# A nanobody interface on Deinococcus dihydroneopterin aldolase

The surface covered by this nanobody was a largely helical patch, with adjoining loops, on 7,8-dihydroneopterin aldolase from Deinococcus, an enzyme of folate biosynthesis. Every effect reported here rests on a computed assessment of a predicted structure, and nothing was measured.

Target sequence: MNSRVVLQGLEFFARHGVFAAETELGARFVVDAELHYPFADLNDDLSGAVNYAEAYALIAQLVTQERFDLIETLAARIARGLLAAHLPLQRVTVRVHKPAAPVAGIFRDIYAELTLDRETQSA

Starting nanobody: EVQLQASGGGLVQPGGSLRLSCAASGITFSDHLMSWYRQAPGKQREVVATILSSGGTLYQDSVEGRFTISRDMAKNTVYLQMNSLKPEDTAVYFCNALLIYNPGIQYWGQGTQVTVSS

Computed backbone of the complex, before any changes:
């Protein structure tokens, strides 16, 4: 039983990819983020919630100010970042879409998806 | 009105340490995402560490475990403790404040040079 806020369809220009041309030319990337945390006991107070404006700002920074070869790595980076930054989060799902991926073929989209749960302290 | 003054750079041998400071005025940390960026000659500027309004921190993989971002709310100052410095850390380091509710608004400090050379 999960409650969530979804940031859907966040578009960015960035230079992720394994090929030199991708780093030089850049491409459009789309990010979805599902922020899972309890809605109970918020008392209509932002202090107990995830600030989705800050989540957006963090995603934008990670996508546009860092560079990775693989969208899997970027998805993991975003997921770890969101969990580290937002204490109430219990689980995050991140999708990084690369619609213009340099693959010979006809397709609508290619994306990487990662779900991370907040780690409990190991014994 | 917003001013970010970065300081603390210098020349250091590999394996050494430096602490950068960014004194901020005209902003509050509760409204801004604070970051350290660096730019090496001929390279694009890159983010190395971020501290969020909540106090959460994030690091670029290449510096994690070696660098620590922190802040002093009373002095309105952000720090970057840099340990185990390597020649590839040589760059001009910049302090950045990003307004959370309007991310198109950012403020930059002047850079401070860090040189790691044997």

Numbering runs sequentially along each chain rather than following an antibody scheme. One helical stretch of the target presented Ala53, Glu54, Ala57, Leu58, Gln61 and Gln65, and another presented Arg77, Arg80, Gly81 and Ala85. All mutations were in the binder, and each candidate was made from, and compared with, the best design so far, termed the template.

## The region around target Gln61

The first candidate carried Thr50Gln, replacing a CDR2 residue hydrogen-bonded to target Gln61. Predicted affinity fell far below that of the template. The complex could not be placed reliably, so any explanation is tentative, but a long polar side chain may fit poorly beside target Leu58.

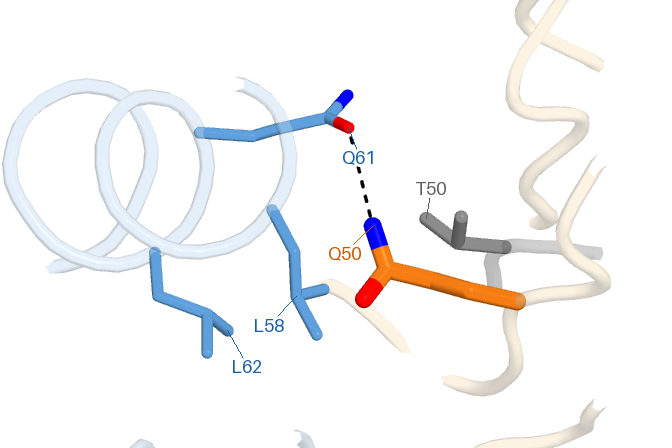
Thr50Gln near target Leu58, Gln61 and Leu62, with the old side chain gray, the new one orange and target residues blue. Dashes in these pictures mark polar contacts in a single prediction; a bond that most other predictions lack is treated as absent in the text.

Ser35Trp removed a CDR1 hydrogen bond to target Gln61, while Ile100Thr altered a CDR3 residue resting on target Ala53 and Glu54. The prediction was much worse. Trp35 lay against target Leu58 and Gln61, and Thr100 kept the old contacts. Binder Tyr37 gained a hydrogen bond, but Thr50 and Tyr101 lost theirs, suggesting that the bulky indole may have disturbed the fit.

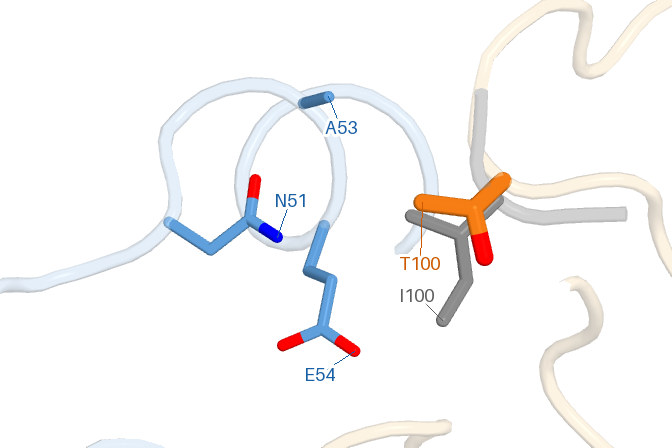
Ile100Thr beside target Asn51, Ala53 and Glu54.

## CDR2 and the helix bearing target Arg77

Gly56Asn changed a residue without lasting target contact, and Tyr59Leu one that formed a backbone hydrogen bond with target Arg77. The pair was predicted to leave the binder about as potent as the template, which was retained. Asn56 hydrogen-bonded to the backbone of target Ala85 and touched Leu87, whereas Leu59 only grazed Arg77. Gain and loss may have cancelled.

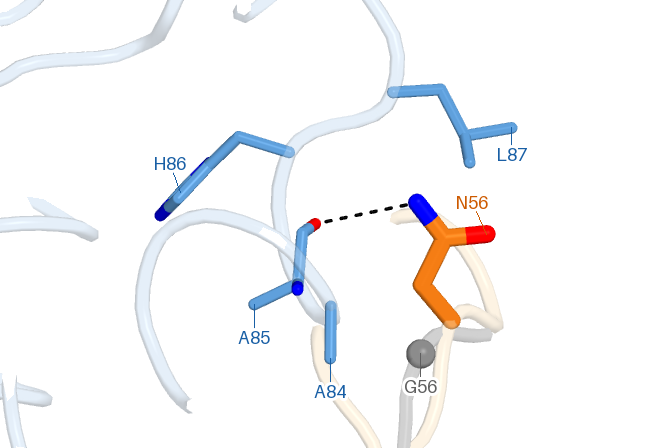
Gly56Asn beside target Ala84, Ala85, His86 and Leu87.

Leu58Phe enlarged a side chain lying on target Leu58 and Gly81, and Tyr101Phe removed the hydroxyl from a residue hydrogen-bonded to target Asn51. Relative to the template, the modelled interaction was neither stronger nor weaker, and neither mutation was kept. Phe58 additionally reached target Leu62 and Arg77, while Phe101 stayed on Ala53 without the bond. Wider packing perhaps offset the polar loss.

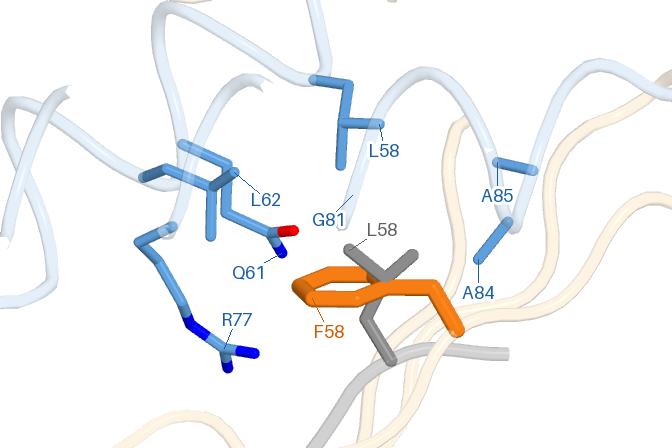
Leu58Phe among target Leu58, Leu62, Arg77 and Gly81.

Thr57Ile replaced a residue that brushed target Ala84, and Leu58Ile reshaped its neighbour on target Leu58 and Gly81. The predicted hold became tighter, and this candidate became the template. Ile57 remained peripheral, but Ile58 extended its contacts to target Leu62 and Ala85. A better fit to this nonpolar patch was plausible, although the two mutations were not separated.

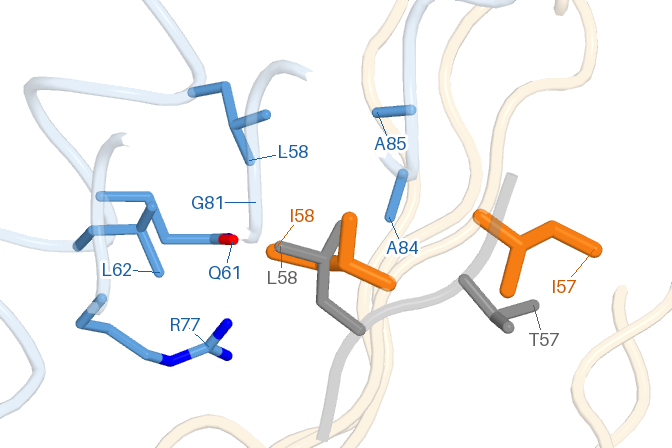
Leu58Ile and Thr57Ile near target Leu58, Leu62, Gly81, Ala84 and Ala85.

The next candidate combined Phe29Ile, Thr50Ile, Ile58Asp and Gln106Asn. Binder Phe29 and Gln106 had no persistent contacts, Thr50 bonded to target Gln61, and Ile58 occupied the nonpolar patch. Computed affinity increased, and all four were carried forward.

Asp58 formed a salt bridge with target Arg77, while Ile50 took up packing against target Leu58. Asn106 and framework Tyr37 now hydrogen-bonded to target Gln61, and Ile29 stayed out of contact. The gain could not be apportioned, but the arrangement plausibly matched charge to charge while keeping the target's leucine covered.

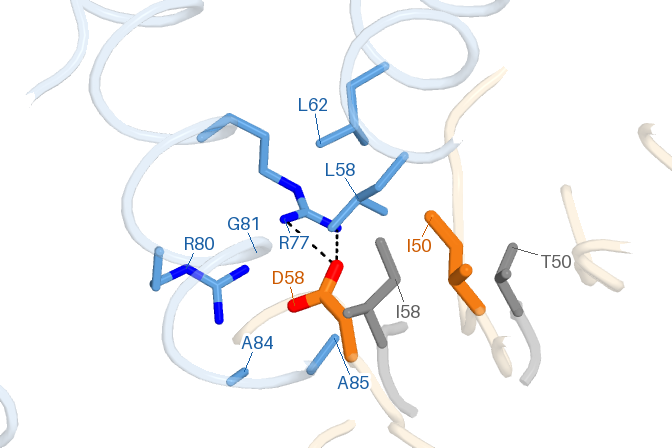
Ile58Asp and Thr50Ile near target Leu58, Leu62, Arg77 and Gly81.

## The loops facing target Glu54 and Ala57

Leu33Met, Ser35Gln, Ile57Val and Ile100Leu were introduced together. Binder Leu33 had spanned target Ala57, Leu58 and Gln61, Ser35 had bonded to Gln61, Ile57 had skimmed Ala84 and Ala85, and Ile100 had covered Ala53, Glu54 and Ala57. The predicted result was far worse.

Gln35 kept the bond and Val57 changed little, but Met33 retained only target Ala57, which Leu100 no longer reached. Framework bonds to target Glu66 and Arg67 also disappeared. Close packing here may depend on side-chain shape as well as hydrophobicity.

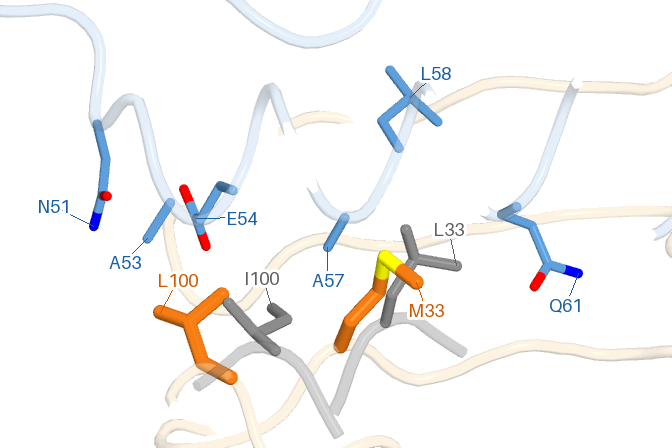
Ile100Leu and Leu33Met near target Ala53, Glu54, Ala57, Leu58 and Gln61.

Leu52Trp, Ser54Ala, Tyr101Ile and Asn106Ile came next. Binder Leu52 had rested on target Glu54, Ala85 and His86, and the other three had hydrogen-bonded to target Glu54, Asn51 and Gln61, respectively. The modelling suggested a much less potent binder. No dependable pose emerged, but removing several hydrogen-bonding side chains while adding a large ring offered a likely explanation.

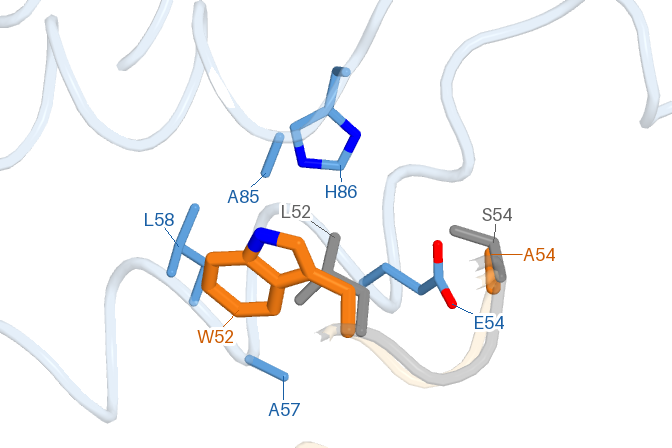
Leu52Trp and Ser54Ala near target Glu54, Ala85 and His86, with the variant laid onto the template's pose.

Another candidate joined Ser53Tyr, Gly56Ile, Leu98Phe and Tyr101Pro. Binder Ser53 and Tyr101 had bonded to target Glu54 and Asn51, Gly56 had lain at the edge of Ala85, and Leu98 had contacted Ala57 and Gln61. The computed interaction was far weaker than the template's. The binding position was again uncertain. Larger side chains may have crowded the helices, or proline may have distorted CDR3.

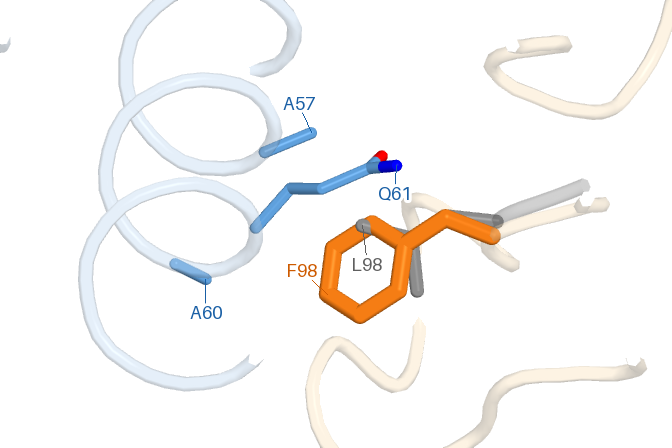
Leu98Phe beside target Ala57, Ala60 and Gln61.

## CDR2 and CDR3 across the centre of the site

Ile50Thr and Ile57Thr restored the starting residues at one position packed against target Leu58 and another fringing Ala84 and Ala85. The modelled grip loosened. Thr50 recovered its hydrogen bond to target Gln61 but left Leu58, while Thr57 remained marginal. Binder Leu33 lost contact with Gln61, and framework Gln44 with Arg67. Nonpolar cover at position 50 therefore seemed more useful than that bond, although position 57 may have contributed.

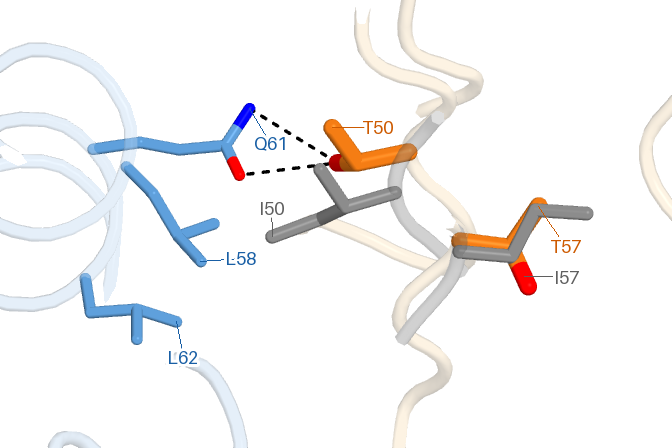
Ile50Thr and Ile57Thr, with target Leu58, Gln61 and Leu62.

Leu99Pro alone changed a CDR3 residue that had no stable contact with the target. Predicted affinity rose, and the mutation entered the template. Pro99 made no contact either, but binder Asn106 gained a hydrogen bond to target Gln65, while Leu98 and Pro103 lost packing on target Gln61 and Tyr56. The contacts did not clearly explain the gain; proline may have restricted the loop to a favourable shape.

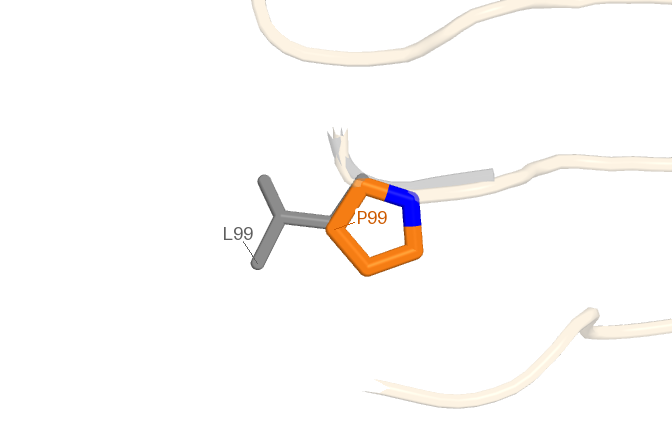
Leu99Pro, with no target residue close enough to be drawn.

Ile50Leu changed the branching of the side chain on target Leu58, and Asp58Gln neutralised the partner of target Arg77. This candidate was judged worse in the prediction. Leu50 still met the target's leucine, but Gln58 lay against Gly81 and Ala84 without a salt bridge. Loss of the charge pair was the most evident, though unisolated, cause.

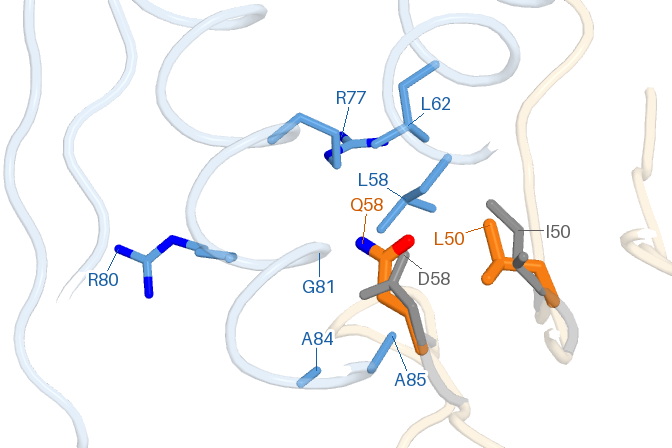
Asp58Gln and Ile50Leu near target Leu58, Arg77, Gly81 and Ala84.

Asn96Tyr replaced a hydrogen-bond partner of target Gln61, and Tyr101Asn shortened the residue reaching target Asn51 and Ala53. Together they were expected to make the binder less potent. Tyr96 packed against target Gln61 and Gln65, binder Asn106 lost its bonds to both, and Asn101 fell out of contact. The new ring appeared to displace polar interactions that added packing did not replace.

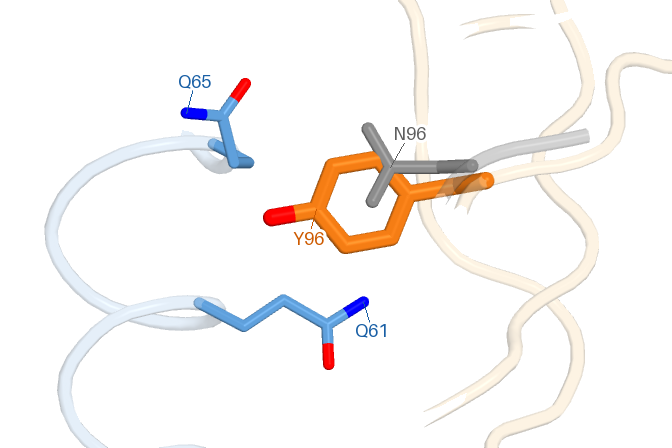
Asn96Tyr beside target Gln61 and Gln65.

## The CDR2 rim and the base of CDR3

Gly56Asn, Ile57Thr, Asp58Leu and Leu98Pro altered two residues bordering target Ala85, the salt bridge to Arg77 and a contact with Ala57. Relative to the template, the predicted interaction was much weaker.

Asn56 again bonded to the backbone of target Ala85, Thr57 stayed peripheral, binder Leu58 returned to target Leu58 and Gly81, and Pro98 shifted to Gln61. Besides the salt bridge, binder Ile50 lost its packing and Ser54 its bonds to target Glu54, suggesting a wider disturbance of CDR2.

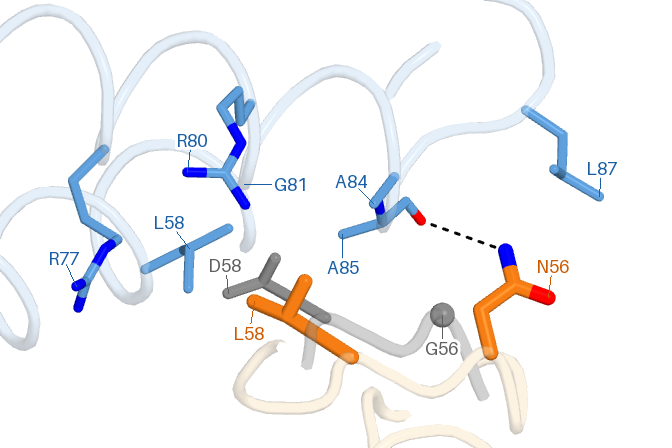
Asp58Leu and Gly56Asn near target Leu58, Arg77, Gly81 and Ala85.

Ile50Val, Leu52Ile, Asp58Asn and Tyr59Asn all fell in CDR2. Binder Ile50 had covered target Leu58, Leu52 had met Glu54 and Ala85, Asp58 had paired with Arg77, and Tyr59 had grazed Arg77 and Arg80. The computed hold was far looser.

Ile52 preserved the packing and added target His86, but Val50 scarcely reached the target and Asn59 lost touch. Asn58 offered Arg77 only a neutral hydrogen bond. Reduced nonpolar cover and the missing charge probably both mattered.

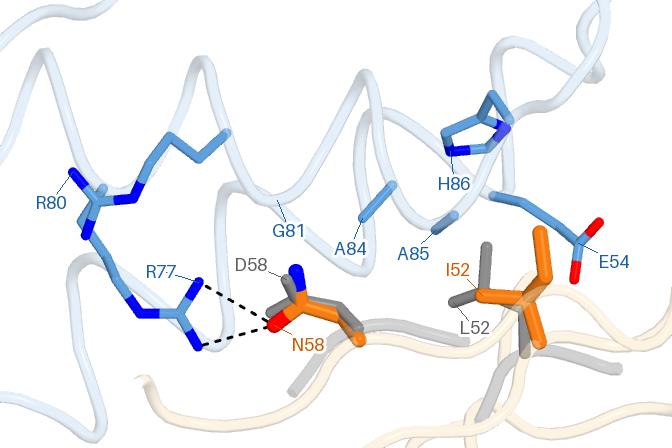
Asp58Asn and Leu52Ile near target Glu54, Arg77, Ala85 and His86.

Ser53Tyr, Gly56Met, Leu98Trp and Asn106Gln each enlarged a side chain. The original residues had respectively bonded to target Glu54, brushed Ala85, rested on Ala57, and bonded to Gln61 and Gln65. Predicted affinity dropped sharply. The complex could not be positioned with confidence, as in the earlier candidate with Tyr53 and an aromatic residue at 98, so crowding was again a possible cause.

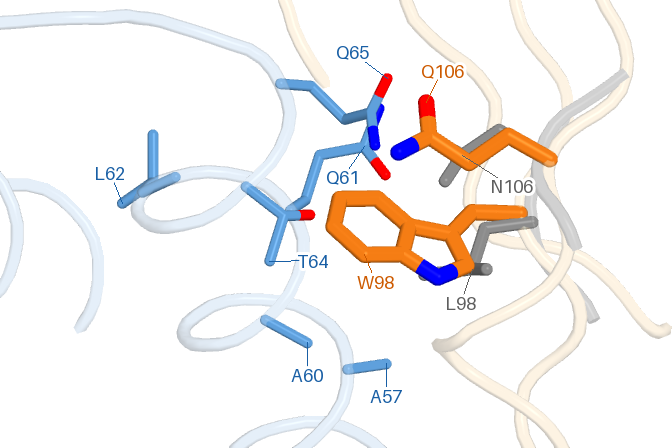
Leu98Trp and Asn106Gln near target Ala57, Gln61 and Gln65, with the variant laid onto the template's pose.

## The interface as a whole

The best design was the template obtained with Leu99Pro. It differed from the start by Phe29Ile, Thr50Ile, Thr57Ile, Leu58Asp, Leu99Pro and Gln106Asn, and was predicted to bind far better, with a confidently modelled interface.

Final nanobody: EVQLQASGGGLVQPGGSLRLSCAASGITISDHLMSWYRQAPGKQREVVAIILSSGGIDYQDSVEGRFTISRDMAKNTVYLQMNSLKPEDTAVYFCNALPIYNPGINYWGQGTQVTVSS

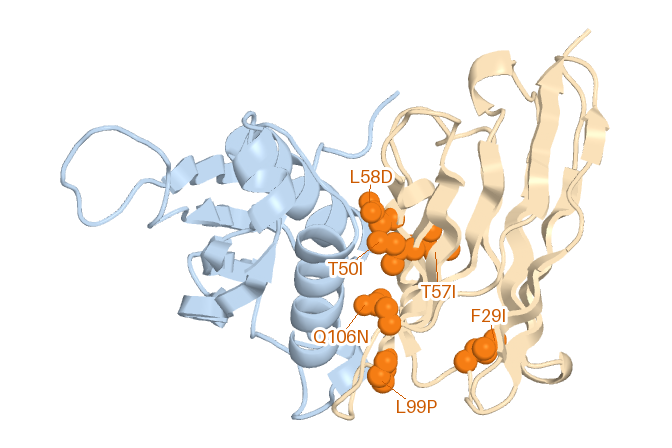
The final complex, with the target pale blue, the binder pale orange and side chains that differ from the start as orange spheres.

The predictions favoured an aliphatic core, with binder Leu33, Ile50, Leu52, Leu98 and Ile100 covering the target helix from Ala53 to Leu58. Compact polar residues complemented it: binder Ser53 and Ser54 bonded to target Glu54, while Ser35, Asn96 and Asn106, joined by Tyr37, surrounded target Gln61. Binder Tyr101 reached target Asn51, although phenylalanine was tolerated there in one pairing.

At the basic edge, the predictions favoured acidic residues, with binder Asp58 facing target Arg77 and Asp61 facing Arg80. Proline at binder position 99 was the only improvement isolated by a single mutation, and it apparently acted through loop shape.

The predictions disfavoured glutamine at binder position 50. They also went against candidates that placed aromatic bulk at 35, 52, 53, 96 or 98, or removed the charge of Asp58 once Ile50 was present, although those mutations always came with others.